# Redesigning a nanobody against a GST N-terminal domain-containing protein

The target is a GST N-terminal domain-containing protein from Agaricales, and the binder is a nanobody; both are numbered sequentially along the chains shown.

Target: MSTQPIIFYDIPSTAPGCAWSPNTWKIRYAFNLKGLPYKTTWIEYPDIADLCKSIGAEPTMIRKDGSPYYSLPVIKDPNTGAVVSDSARIADYLDATYPNLPKLMPAGTETLQRGFRVAAESATDPLTPYVIPAVAHILHPRSKEYFVRTREERFGKKLEDVVPTGEAHDVAWKALEAGYAKINGWTTPGSPFVMGDTVSYADLVIAAELQWCLKAFGANSDSWKGMMAWHEGRWARLISDLQRYEGPNEDVHA

Starting nanobody: EVQLQASGGGLVQAGGSLRLSCAASGSDDSNLPMAWYRQSPGKERELVAKSLYLGALYADSVKGRFTISNDAAKNTVDLQMNSLKPEDTAVYYCNAGVLVTTAGGVRLRNVWGQGTQVTVSS

Every structure here is a computed model, and whether a change helps or hurts binding was also judged by computation, not measured.

## Y53I and L57V

This variant makes two mutations in the binder's CDR2, Y53I and L57V. It ranks far worse than the starting design, so the baseline stays put. Tyr53 begins against the target's Ile239, Ser240, Gln243 and Glu246, with a hydrogen bond to Glu246. Ile53 keeps only Ser240 and Gln243. Leu57 lies against the target's Gly233 and Arg237, while Val57 has just a slight contact with Glu232. Both new side chains are smaller, which probably costs contact, but the pair cannot be separated.

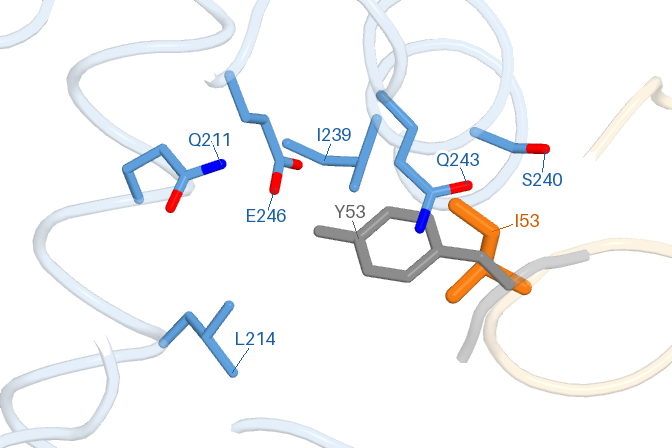
Close-up of Y53I, with the old side chain in gray, the new one in orange and target residues including Ser240, Gln243 and Glu246 in blue. Only one of the repeated predictions is pictured each time, with dashes for its possible hydrogen bonds; the text follows the consensus of the predictions, so the two can differ.

## L99E

Here a single CDR3 mutation, L99E, replaces a greasy side chain with an acidic one. The predicted loss is large, and the baseline is unchanged. Leu99 sits against the target's Phe193, Arg244 and Tyr245. Glu99 has no reliably modelled position at all. Arg244 might seem an inviting partner for an acid, but a charged side chain is likely a poor replacement for nonpolar contact with Phe193 and Tyr245.

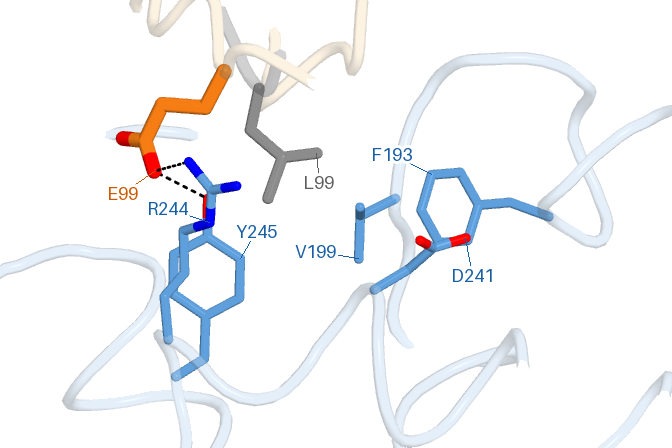
Close-up of L99E, with the target's Phe193, Arg244 and Tyr245 among the residues drawn.

## S51R and Y53L

Two CDR2 mutations come together: S51R and Y53L. The variant scores far below the baseline, which carries on unchanged. Ser51 has only a marginal contact with the target's Ser240, and Arg51 finds no lasting partner. Leu53 touches Gln243 alone, losing the tyrosine's other contacts and its hydrogen bond to Glu246. Leucine has neither an aromatic ring nor a hydroxyl, which may explain part of the loss, though S51R could contribute too.

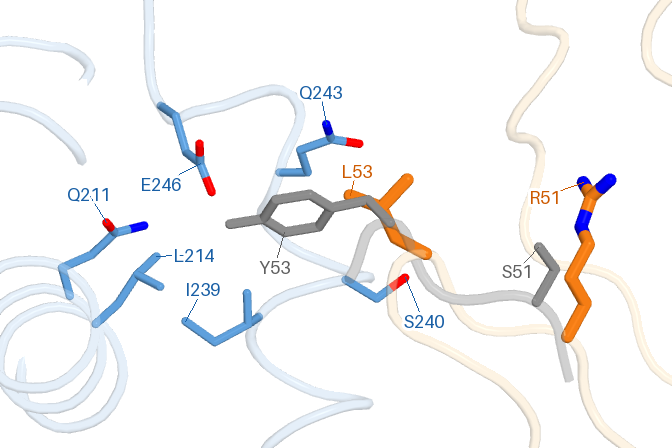
Close-up of Y53L and S51R, with the target's Ser240, Gln243 and Glu246 among the residues drawn.

## N31Y and G104E

This variant pairs N31Y in CDR1 with G104E in CDR3. It ranks better than the starting design, and both mutations carry forward into a new baseline. Asn31 rests against the target's Gln243; Tyr31 instead forms a hydrogen bond to Ser240. Position 104 only grazes the target's Lys103, before and after. Elsewhere, the binder's Lys50 settles against Arg237, while Tyr53 loses its hydrogen bond to Glu246. The new bond from Tyr31 is a plausible source of the gain, but G104E was not tested apart from it.

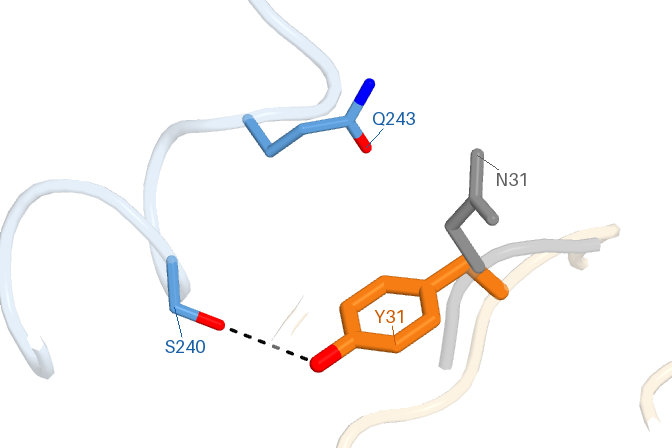
Close-up of N31Y, with the target's Ser240 and Gln243 drawn.

## L99F

L99F is the only mutation here, returning to the CDR3 position where glutamate was tried. Predicted affinity rises, and Phe99 joins the baseline. Leu99 in this baseline lies against the target's Arg244 and Tyr245. Phe99 keeps both and adds Phe193 and Asp241. A larger, aromatic and still nonpolar side chain seems to suit this mixed patch of rings and charged residues. Because nothing else changes, the predicted gain belongs to this mutation.

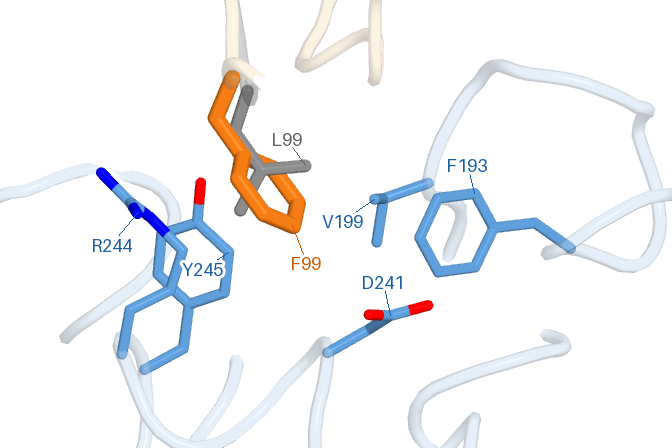
Close-up of L99F, with the target's Phe193, Asp241, Arg244 and Tyr245 among the residues drawn.

## P33N and V106D

The mutations are P33N in CDR1 and V106D in CDR3. Together they are predicted to bind more weakly than the baseline, so neither is kept. Asn33 gains hydrogen bonds to the target's Ser240, to both its side chain and its backbone. Val106 nestles among Leu33, Pro102, Val199 and Tyr245 of the target; Asp106 keeps the backbone pairing with Val199 and bonds to Tyr245, but gives up the nonpolar packing. An acid in a largely greasy pocket is a likely cost, and the added hydrogen bonds do not make up for the combined loss.

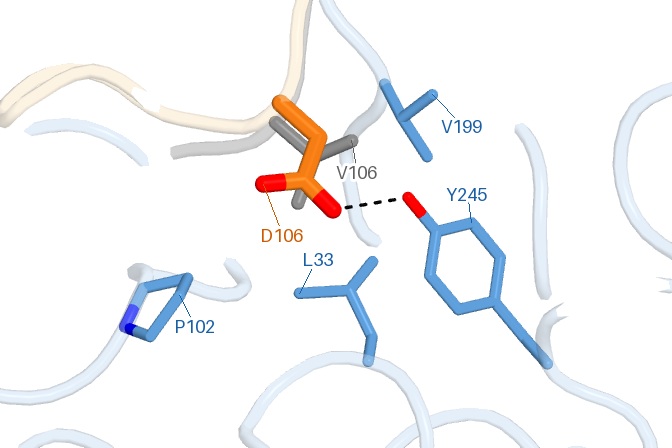
Close-up of V106D, with the target's Leu33, Pro102, Val199 and Tyr245 drawn.

## Y53S, A103T, G105P and R107K

Four mutations arrive at once: Y53S in CDR2, then A103T, G105P and R107K in CDR3. The result ranks far worse, and the baseline holds. Ser53 keeps the contacts with the target's Ser240 and Gln243, including a hydrogen bond from the binder's own backbone to Ser240. Thr103 loses both its packing on Asn100 and its backbone pairing with Lys103. Pro105 gains Thr198, while Lys107 keeps Thr198 but drops Asp197. The disrupted CDR3 contacts may matter most, yet no single mutation can be blamed.

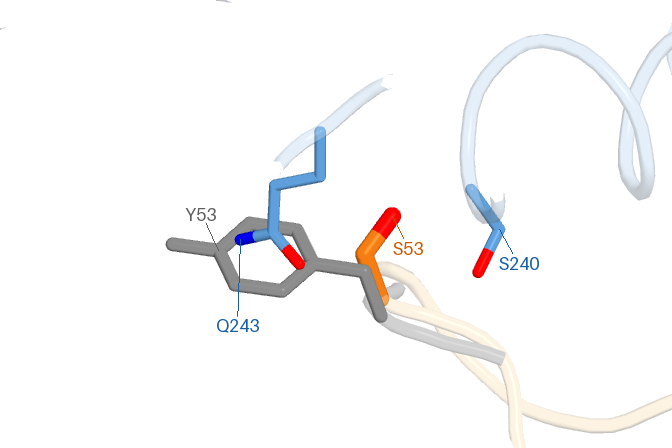
Close-up of Y53S, with the target's Ser240 and Gln243 drawn.

## Y53R

Position 53 now changes alone, with Y53R. The variant ranks worse than the baseline, and Tyr53 stays. Arg53 keeps the backbone hydrogen bond to the target's Ser240 and even adds one to Gln243, but its side chain no longer lies against Ser240. An extra polar contact evidently does not compensate in the model; the loss of the aromatic ring is a reasonable suspect.

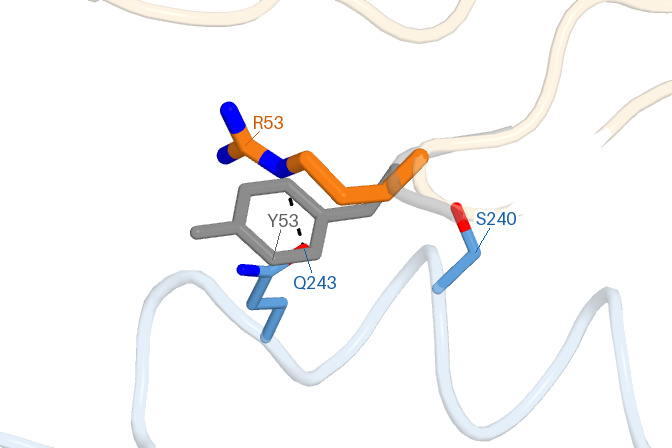
Close-up of Y53R, with the target's Ser240 and Gln243 drawn.

## L52V, Y53L, T102I and E104D

This variant combines L52V and Y53L in CDR2 with T102I and E104D in CDR3. It falls far below the baseline, which is retained. None of the four new side chains is placed with confidence, so there are no new contacts to interpret. In the baseline, Leu52 sits against the target's Ala236, Arg237 and Ser240, and Tyr53 against Ser240 and Gln243, whereas Thr102 and Glu104 make only slight contacts. The shorter side chain at 52 and the missing ring at 53 may both hurt, but the model cannot say which dominates.

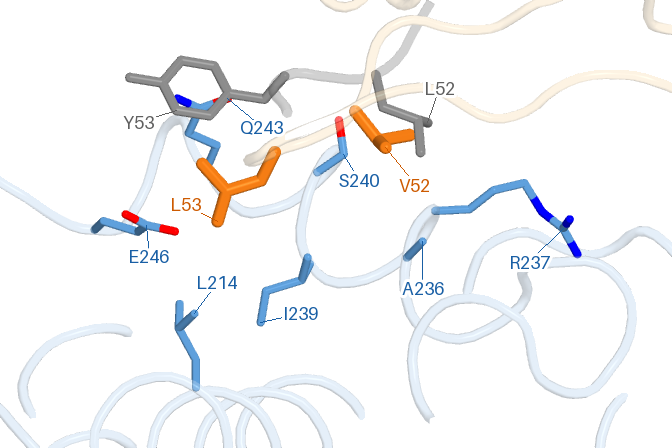
Close-up of Y53L and L52V, with the target's Ala236, Arg237, Ser240 and Gln243 among the residues drawn.

## L57I and F99W

One mutation is in CDR2, L57I, and the other in CDR3, F99W. The variant scores level with the baseline, so neither is adopted. Ile57 keeps leucine's contacts with the target's Gly233 and Arg237. Trp99 keeps all of phenylalanine's partners and adds Val199, while the binder's Leu108 loses Pro192. Both swaps preserve the general character of the side chain, which may be why so little changes, although a small gain and a small loss could also be cancelling out.

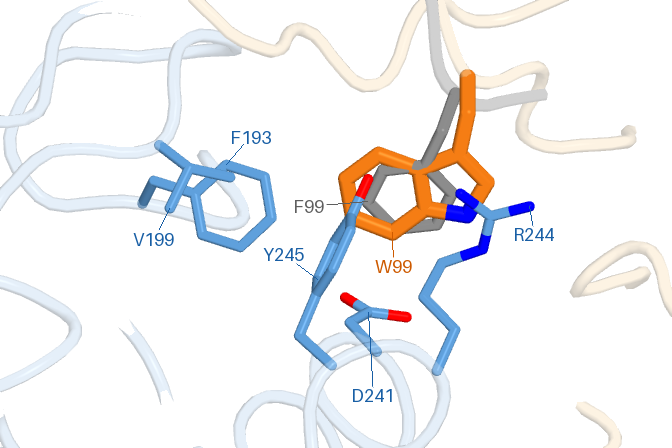
Close-up of F99W, with the target's Phe193, Val199, Asp241, Arg244 and Tyr245 drawn.

## D29N, Y31D, Y53L and E104T

D29N and Y31D alter CDR1, Y53L alters CDR2 and E104T alters CDR3. As a set they rank worse, and the baseline remains. Asp29 forms a salt bridge with the target's Arg244; uncharged Asn29 cannot, and only brushes it. Asp31 loses tyrosine's hydrogen bond to Ser240, and Leu53 gives up its side-chain contact with Ser240. Position 104 again makes little contact. Losing the charge pair at 29 is a natural explanation, but it is one of several changes.

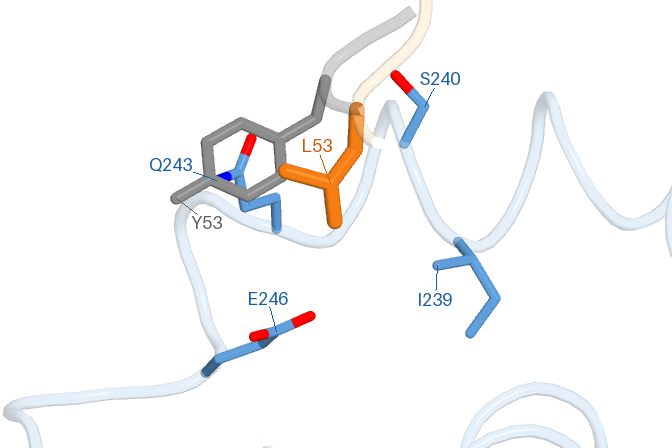
Close-up of Y53L, with the target's Ser240, Gln243 and Glu246 among the residues drawn.

## V106L

V106L is a lone and seemingly mild mutation in CDR3. Even so, the predicted loss is large, and Val106 is kept. Leu106 retains every listed contact of valine: the target's Leu33, Pro102, Val199 and Tyr245, plus the backbone pairing with Val199. The changes appear nearby, where the binder's Phe99 loses Asp241, Thr101 loses Pro102 and Ala103 loses Asn100. Leucine's extra bulk may disturb the loop, but the contacts alone do not account for so large a drop.

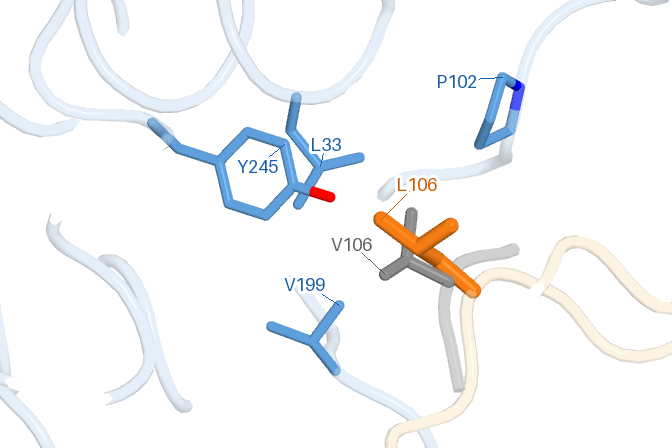
Close-up of V106L, with the target's Leu33, Pro102, Val199 and Tyr245 drawn.

## Y53M, L57F, F99L and V106Y

Y53M and L57F in CDR2 are joined by F99L and V106Y in CDR3. The variant ranks far worse, leaving the baseline as it was. All four positions are contact points on the target, and none of the replacements has a trustworthy modelled position. Tyr106 is much larger than valine, so crowding is one possible cause, but with four contact residues altered together the loss cannot be assigned.

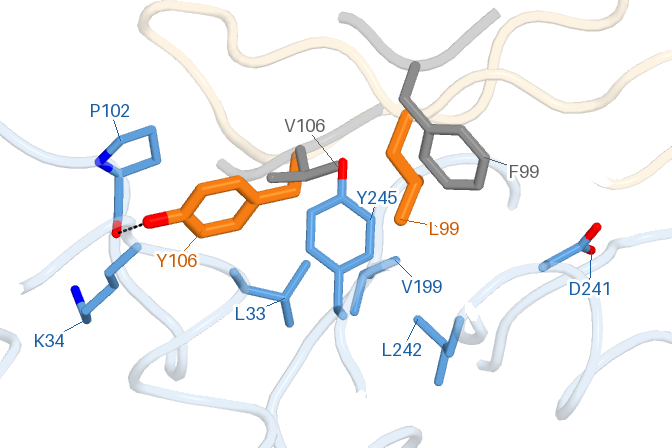
Close-up of V106Y and F99L, with the target's Leu33, Pro102, Val199, Asp241 and Tyr245 among the residues drawn.

## T102S, A103P, R107K and L108R

These four mutations, T102S, A103P, R107K and L108R, all lie in CDR3. The variant is predicted to bind more tightly than the baseline, and all four are carried forward. Ser102 still just grazes the target's Pro102, and Pro103 keeps its contact with Asn100 and backbone pairing with Lys103. Lys107 holds Thr198 but loses Asp197. Arg108 keeps leucine's contacts with Pro192 and Phe193 and its backbone bond to Asp197, then adds a salt bridge with Asp241. That opposite-charge pairing is the clearest new interaction, though the gain belongs to the set.

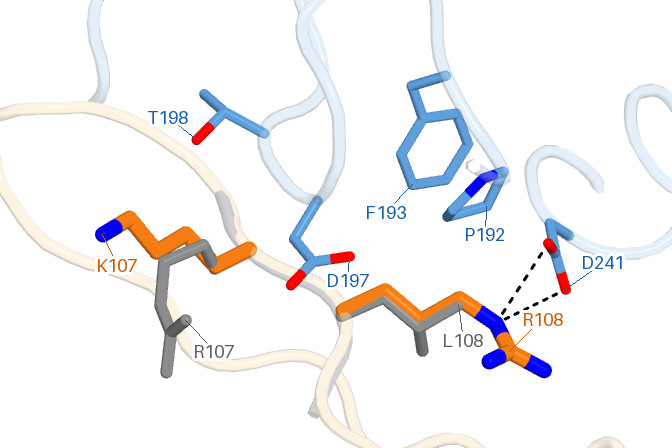
Close-up of L108R and R107K, with the target's Pro192, Phe193, Asp197, Thr198 and Asp241 drawn.

## The final design

That last variant is the best overall, ranking far better than the starting nanobody. It carries N31Y, L99F, T102S, A103P, G104E, R107K and L108R.

Final nanobody: EVQLQASGGGLVQAGGSLRLSCAASGSDDSYLPMAWYRQSPGKERELVAKSLYLGALYADSVKGRFTISNDAAKNTVDLQMNSLKPEDTAVYYCNAGVFVTSPEGVKRRNVWGQGTQVTVSS

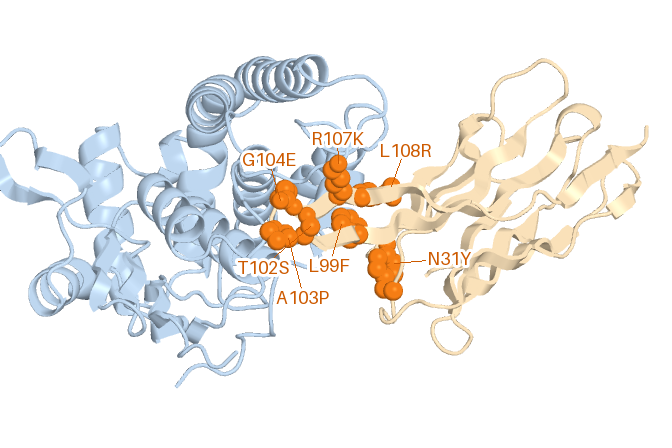
The whole final complex, with the target in pale blue, the binder in pale orange and the side chains that differ from the start as orange spheres.

## What this target wants from a binder

The predictions favor a large nonpolar side chain at binder position 99, facing the target's Phe193, Arg244 and Tyr245. Phenylalanine beats leucine there, tryptophan looks comparable in a paired test, and glutamate is strongly disfavored. Position 106 favors valine: leucine alone is costly, and aspartate and tyrosine appear only in losing sets.

In CDR2, keep Tyr53 against Ser240 and Gln243. Arginine alone ranks worse, and every other replacement tried sits in a losing combination. Leucine at 57 is a sound choice, with isoleucine apparently tolerated.

Charge helps where it meets its opposite. Asp29 pairs with the target's Arg244, and Arg108 with Asp241, though neither was tested alone. Tyr31, bonding to Ser240, is likewise promising but unisolated. Lys107 appears in both a winning and a losing set, so its own effect remains open.

Above all, avoid putting acids into the nonpolar contacts at 99 and 106, and do not assume that an added hydrogen bond, or a preserved list of contacts, means better predicted binding.